The starting design is a 72-residue helical minibinder, modelled with its fourth helix lying against the CRISPR-associated protein Csd1 from Eubacterium and its first helix adding contacts alongside. All structures here are predicted, and every verdict on binding comes from scoring those models rather than from measurement.

Target: MGLNQETNNEAYVLGRIFSVIEDIQKTAKPKIVSNIADQCFSTACMKPLSVFPFIINQSSLWMREIGYKKPEKKEIYKEILINLYAKLTGGTELTYPKTLRIEEQGTFQFGYFHQKNEMAQYF

Starting binder: MSKDEIAEEIQRVMRSDNSRDELEAFAERIYDEYFPDNEAIKEQKEAAIAAGDEDALFIMLLQLIRAIQKSS

Structure prediction before any mutation:
Amino acid sequence: MGLNQETNNEAYVLGRIFSVIEDIQKTAKPKIVSNIADQCFSTACMKPLSVFPFIINQSSLWMREIGYKKPEKKEIYKEILINLYAKLTGGTELTYPKTLRIEEQGTFQFGYFHQKNEMAQYF
Amino acid sequence: MSKDEIAEEIQRVMRSDNSRDELEAFAERIYDEYFPDNEAIKEQKEAAIAAGDEDALFIMLLQLIRAIQKSS
Repeated sequence: MGLNQETNNEAYVLGRIFSVIEDIQKTAKPKIVSNIADQCFSTACMKPLSVFPFIINQSSLWMREIGYKKPEKKEIYKEILINLYAKLTGGTELTYPKTLRIEEQGTFQFGYFHQKNEMAQYF
Repeated sequence: MSKDEIAEEIQRVMRSDNSRDELEAFAERIYDEYFPDNEAIKEQKEAAIAAGDEDALFIMLLQLIRAIQKSS
């Protein structure tokens, strides 16, 4: 179904997930000079497999920090992540896509900014 | 279980008083049901359990949900 493909599209959902992880990092480390968007947004957009295993695993450490100071935010992040990961249409493997085509990179960016705007409503 | 049912169960478990133990038990069930004999997933599961870290278990479960397919 072409009309609904962007909302359930893996690139779109990965972009949304990236935005959530960035917000988790900012909440855990509000004075950080260089965040994951500054460091690896372009790479995440082009080569998700090179980035997502690292940043999602780092988010567990950041959520532990958030849990000490802002446990209600931690619960909101967990709910958002569960719902987003349930939307991924990955195959039989645990891996993320190795690369995204140029049109998929645009879709990733749309998901990223859409999620960023939605999170402004939560906080 | 469907992906939606798994997501709901994780949310229920996280709200429980014994969330770490229940997440561990749920991770074992998901492994046994969907990924039996998968050595890579087994190693990830065992590392998260050994760390005793509820947040690590949660993150591992998120990635397992990603890999679960609907029956064709």

Each step modifies the current lead, initially this design.

## Step 1: Gln11

Asparagine goes in place of the binder's Gln11, which rests against target Ile82. The ranking is about level. The shorter amide only grazes target Glu79, Ile82 and Asn83, while binder Ile65 picks up Ile82, perhaps compensating. Gln11 stays.

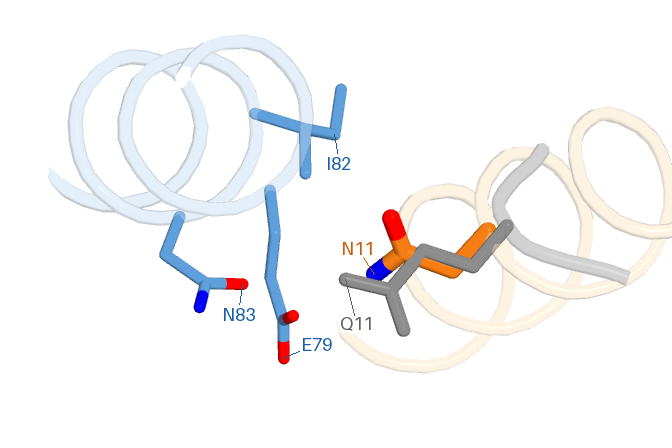
Asparagine (orange) in place of Gln11 (gray), with target Glu79, Ile82 and Asn83 (blue). Each close-up shows one of several predicted models, with close polar atoms joined by dashes; only those that persist from model to model count as bonds in the text.

## Step 2: Ile41, Phe58, Ile65

This step puts arginine in place of Ile41, glutamate in place of Phe58 and alanine in place of Ile65. Only Phe58 is well engaged, against target Met63, Lys78 and Ile82. The variant ranks far lower, with no reliable placement. A charge in that greasy contact is a plausible cause, though not isolated.

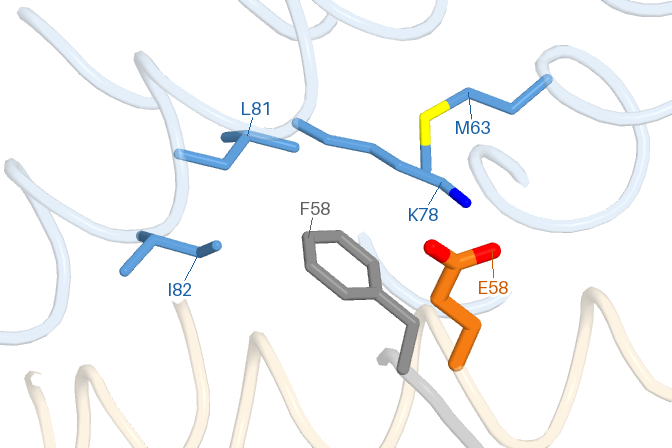
Glutamate in place of Phe58, overlaid on the earlier pose, with target Met63, Lys78 and Ile82.

## Step 3: Ala56, Leu64, Arg66

Isoleucine goes in place of Ala56, phenylalanine in place of Leu64 and glutamate in place of Arg66. The first two make little or no contact, whereas Arg66 pairs with target Glu10 and reaches the loop around Thr95. The design comes out behind in the prediction, its position uncertain. Repulsion from Glu10 may contribute.

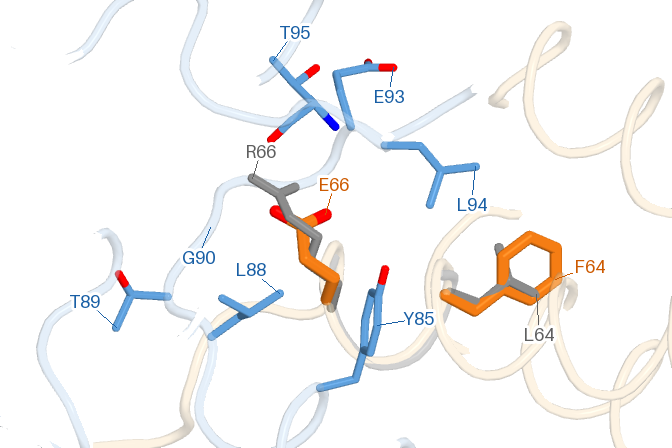
Glutamate in place of Arg66 and phenylalanine in place of Leu64, with target Tyr85, Leu88 and Thr95.

## Step 4: Leu62

Next is tyrosine in place of Leu62, which nestles against target Leu81, Ile82 and Tyr85. It scores far below the current lead. No dependable pose emerges; the ring and hydroxyl probably fit this hydrophobic patch poorly.

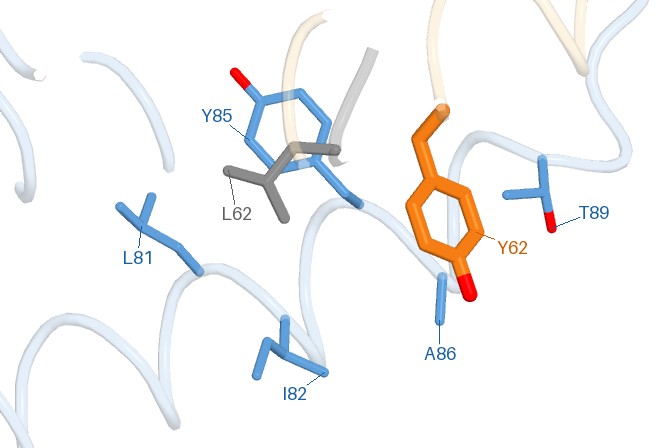
Tyrosine in place of Leu62, with target Leu81, Ile82 and Tyr85.

## Step 5: Gln44

Methionine goes in place of Gln44, a third-helix residue with no consistent target contact. The score is essentially unchanged. Methionine finds no steady partner either, which likely explains the tie, and it is not kept.

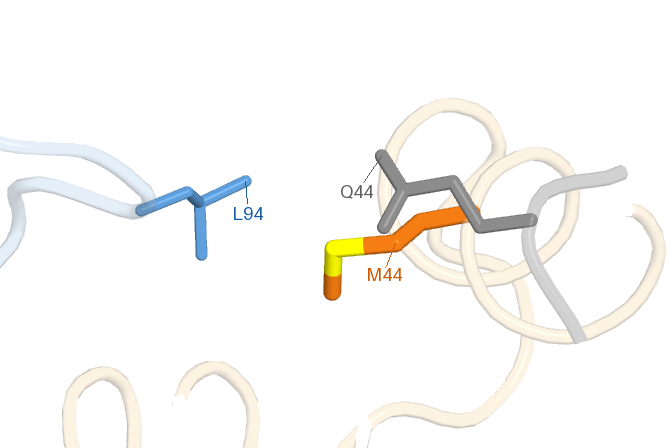
Methionine in place of Gln44, with target Leu94.

## Step 6: Asp53, Leu62, Arg66

The substitutions are serine in place of Asp53, glutamate in place of Leu62 and tyrosine in place of Arg66. Asp53 and Arg66 form salt bridges with target Arg64 and Glu10, and Leu62 covers the hydrophobic patch. The result is far inferior by the score and has no settled pose. Losing both bridges or burying a charge could be responsible.

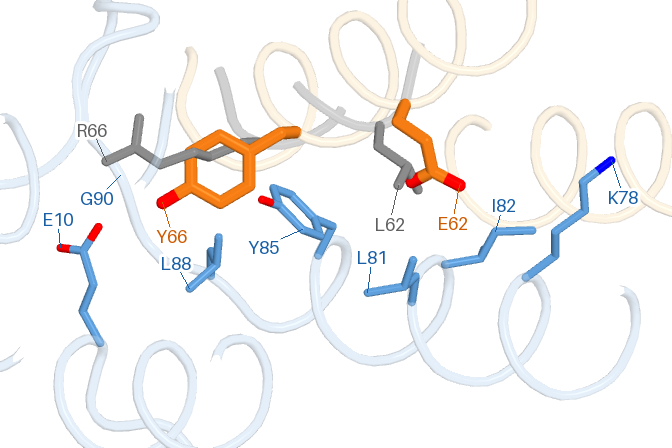
Tyrosine in place of Arg66 and glutamate in place of Leu62, overlaid on the earlier pose, with target Glu10, Ile82 and Tyr85.

## Step 7: Leu62

Tryptophan goes in place of Leu62, opposite target Leu81, Ile82 and Tyr85. By the model, this design is much less likely to bind. It cannot be placed reliably, suggesting the indole is too bulky here.

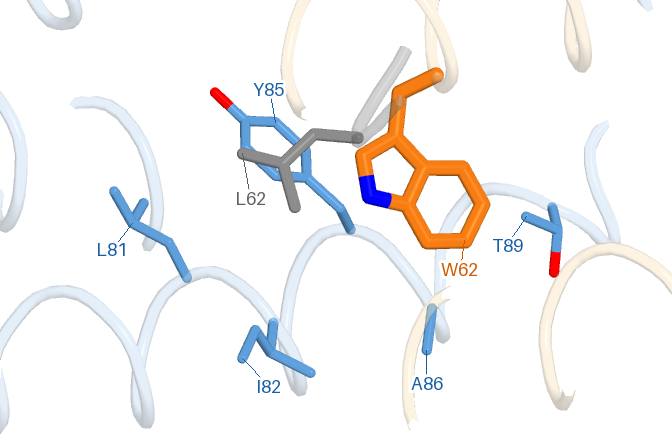
Tryptophan in place of Leu62, with target Leu81, Ile82 and Tyr85.

## Step 8: Phe58

Methionine in place of Phe58 changes the side chain lying on target Met63, Lys78 and Ile82. The prediction puts it far behind, without a clear binding mode. Hydrophobicity alone seems insufficient, and the ring's broad, rigid face may matter.

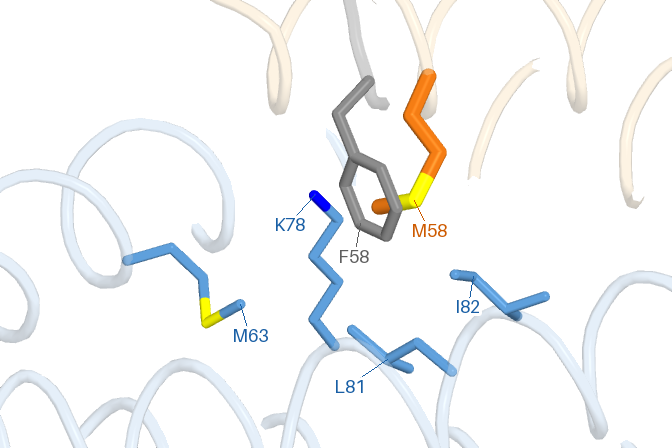
Methionine in place of Phe58, with target Met63, Lys78 and Ile82.

## Step 9: Asp55

Glutamine goes in place of Asp55, which touches target Ser60 and pairs with Lys74 and Lys78. This ranks much lower. The docking becomes uncertain, plausibly because a neutral amide cannot balance those lysines.

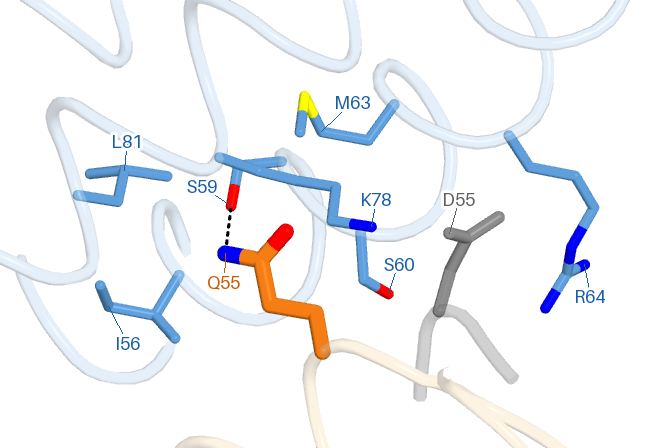
Glutamine in place of Asp55, with target Ser60, Arg64 and Lys78.

## Step 10: Arg66

Alanine goes in place of Arg66. On the target, the arginine bridges to Glu10, lies against Tyr85, Leu88, Thr95 and Tyr96, and hydrogen-bonds to the backbone of Leu94 and Thr95. The variant comes out ahead in the prediction and becomes the current lead. Alanine retains only the packing with Tyr85, Leu88 and Thr95. Lost contacts do not explain a gain; perhaps confining and desolvating arginine costs more than its bonds return.

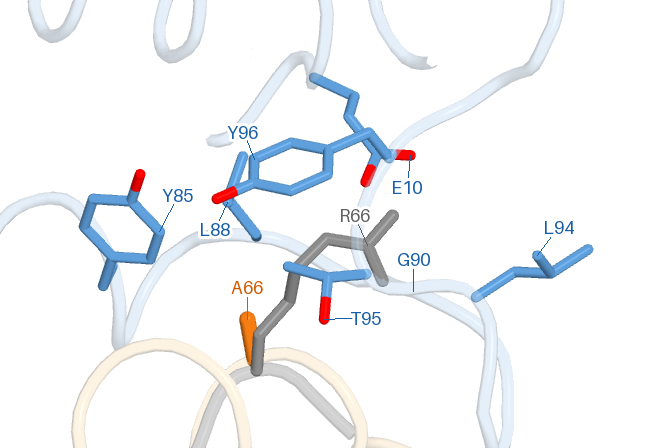
Alanine in place of Arg66, with target Glu10, Tyr85, Leu88 and Thr95.

## Step 11: Ile10

Valine in place of the binder's Ile10 shortens a side chain touching target Ile82. It ranks higher and is carried forward. Valine still meets Ile82. Elsewhere, binder Leu62 gains target Ile56, binder Ala67 and Gln69 engage target Gly91, and binder Asp55 leaves target Ser60. One less carbon may let the helices settle differently.

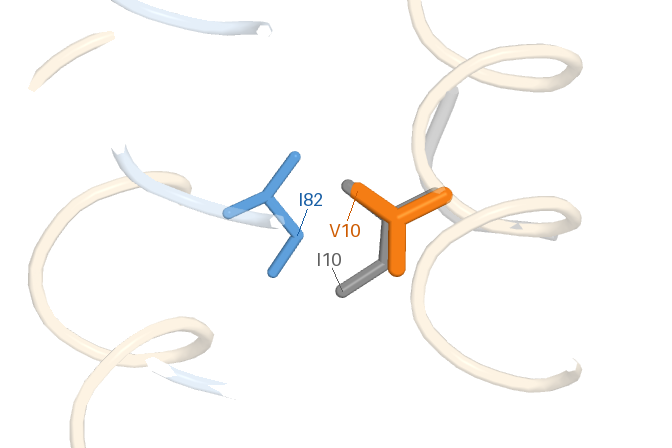
Valine in place of Ile10, with target Ile82.

## Step 12: Leu57, Ala67, Ile68

Here alanine goes in place of Leu57, glutamate in place of Ala67 and glycine in place of Ile68. Ala67 shares a backbone hydrogen bond with target Gly91, Ile68 brushes that loop, and Leu57 has no steady target partner. The design scores far below the current lead, with no trustworthy pose. Glycine and lost hydrophobic bulk could destabilize the fourth helix, but the effects cannot be separated.

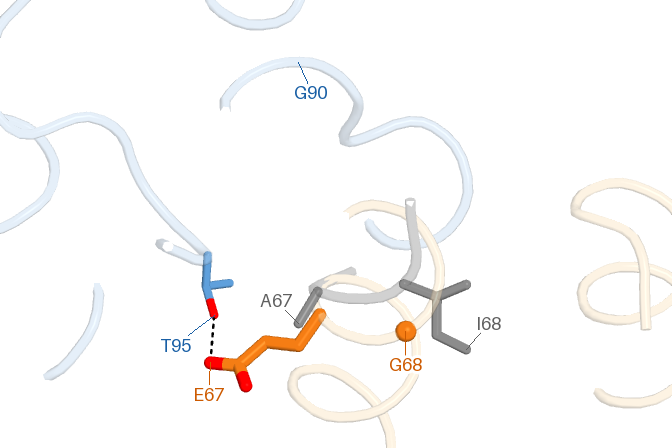
Glutamate in place of Ala67 and glycine in place of Ile68, with target Gly90 and Thr95.

## Step 13: Gln69

Asparagine goes in place of Gln69, now resting on target Gly91. By the score it is greatly inferior. Asparagine only skims target Thr89. Binder Asp55 regains target Ser60, but binder Leu62, Ala66 and Ala67 lose target Ile56, Tyr85 and Gly91, respectively. Glutamine's extra reach apparently helps seat the helix.

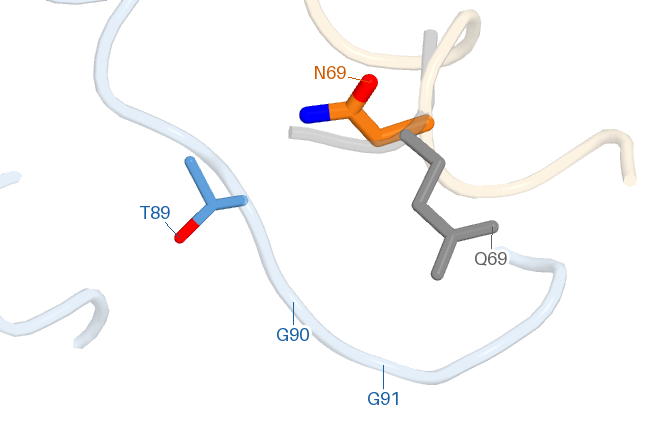
Asparagine in place of Gln69, with target Thr89, Gly90 and Gly91.

## Step 14: Ile6, Met14, Ala56

This step combines methionine in place of Ile6, leucine in place of Met14 and valine in place of Ala56. Only Met14 has a steady target contact, with Lys78. The combination scores above the current lead and replaces it.

The pose shifts: Leu14 meets target Ile82, Val56 grazes target Ser60, and Met6 remains unengaged. Binder Arg15 gains target Glu79, Ile82 and Asn83, while binder Lys3 and Ala7 lose contacts. Reseating the first helix may be the benefit, though no single substitution can take credit.

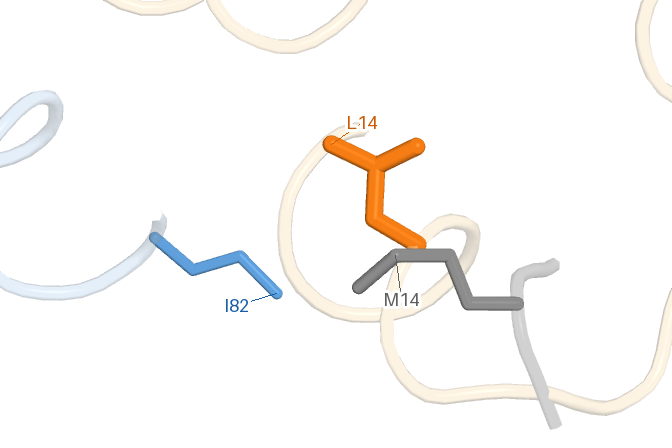
Leucine in place of Met14, the old binder overlaid on the new pose, with target Ile82.

## Step 15: Leu62

Alanine goes in place of Leu62, still against target Leu81, Ile82 and Tyr85. The variant falls far behind in the prediction and lacks a convincing pose. A methyl group probably leaves the patch underfilled.

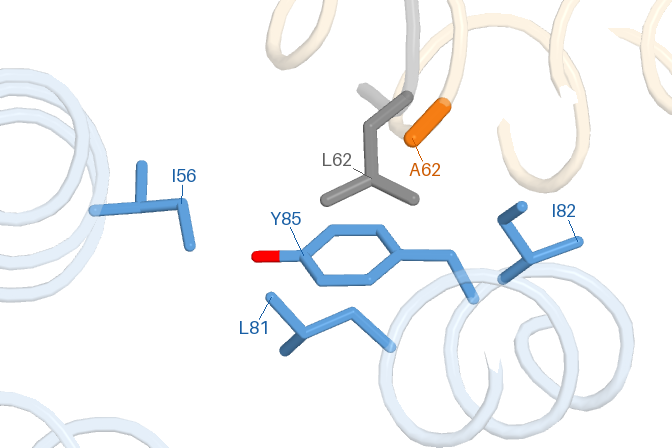
Alanine in place of Leu62, overlaid on the earlier pose, with target Leu81, Ile82 and Tyr85.

## Step 16: Leu14

Alanine in place of Leu14 alters another partner of target Ile82. It ranks lower. Alanine still reaches Ile82, presumably covering less of it, and binder Gln63 loses target Ile56.

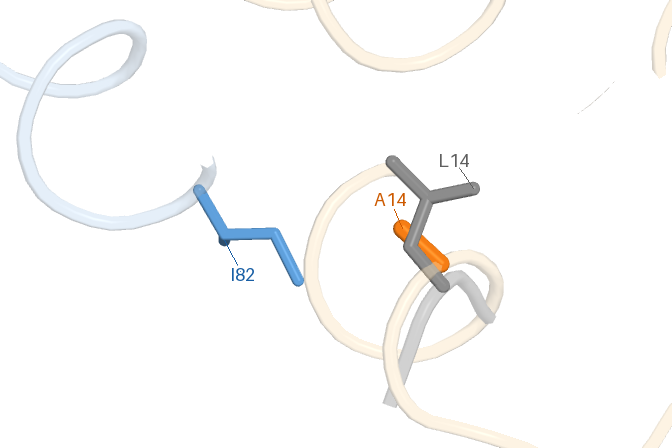
Alanine in place of Leu14, with target Ile82.

## Step 17: Ala66

Tryptophan goes in place of Ala66, which now touches target Leu88. The model rates this less likely to bind. The ring contacts target Tyr85, Leu88, Thr95 and Tyr96, and binder Lys70 trades Leu88 for Glu93 and Leu94. Binder Gln63 and Gln69 lose target Ile56 and Thr89, so the added bulk seems to displace its neighbors.

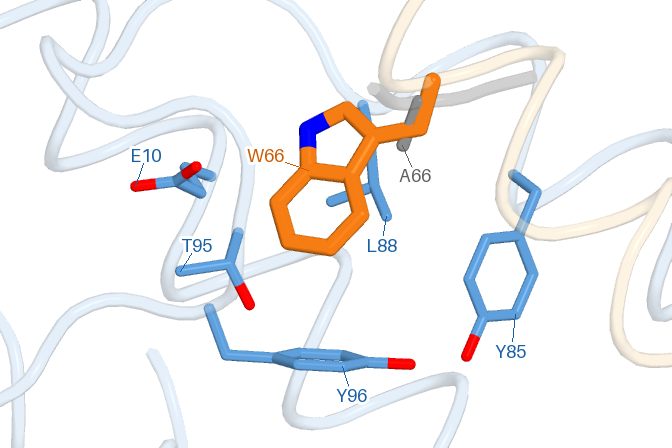
Tryptophan in place of Ala66, with target Tyr85, Leu88, Thr95 and Tyr96.

## Step 18: Phe58, Leu62, Gln69

Glutamine goes in place of Phe58, phenylalanine in place of Leu62 and glutamate in place of Gln69. The first two flank target Ile82, and Gln69 hydrogen-bonds to the target backbone at Tyr85, Ala86 and Leu88. The design ranks far lower, its placement unresolved. Disturbed packing and the loss of an amide donor could both contribute.

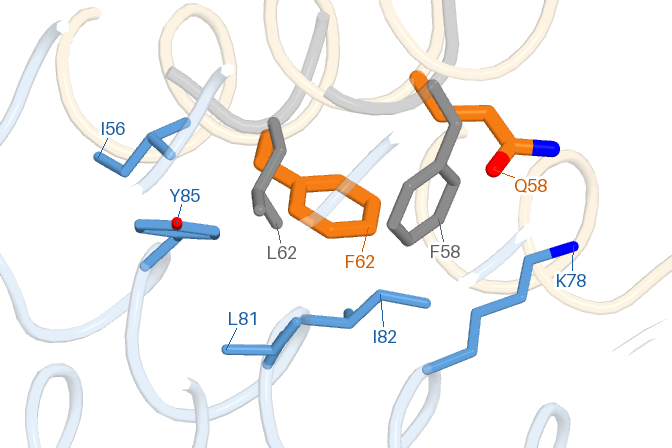
Phenylalanine in place of Leu62 and glutamine in place of Phe58, with target Lys78, Ile82 and Tyr85.

## What the predictions favor

The best design comes from step 14 and ranks far above the start, with a confidently predicted interface. It carries Met6, Val10, Leu14, Val56 and Ala66.

Final binder: MSKDEMAEEVQRVLRSDNSRDELEAFAERIYDEYFPDNEAIKEQKEAAIAAGDEDVLFIMLLQLIAAIQKSS

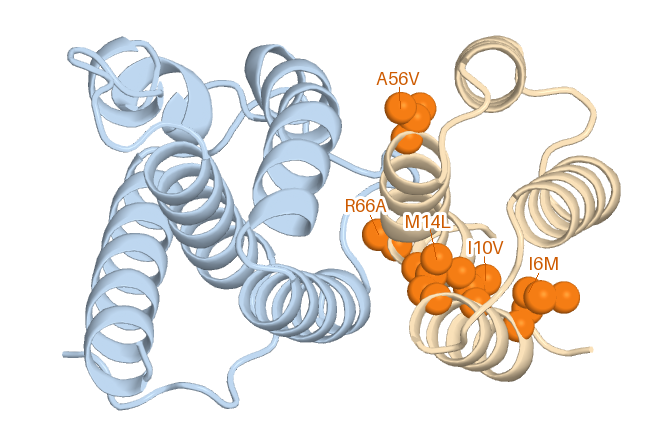
The final complex, target pale blue and binder pale orange, with substituted side chains as orange spheres.

The predictions favor closely fitted hydrophobic cover around target Ile82: phenylalanine at binder position 58 and leucine at 62, supported by leucine at 14 and valine at 10. On one side, they favor an acidic residue at 55, facing target Lys74. On the other, they favor small alanine at 66 and a glutamine at 69 long enough to reach the target backbone. Binder Arg15, Asp53 and Lys70 add modelled salt bridges to target Glu79, Arg64 and Glu10, though none is tested alone.

By the model, the things to avoid are aromatic or tiny residues at 62, losing the ring at 58 or the charge at 55, shortening 14 or 69, and bulk at 66, even when it brings more contacts.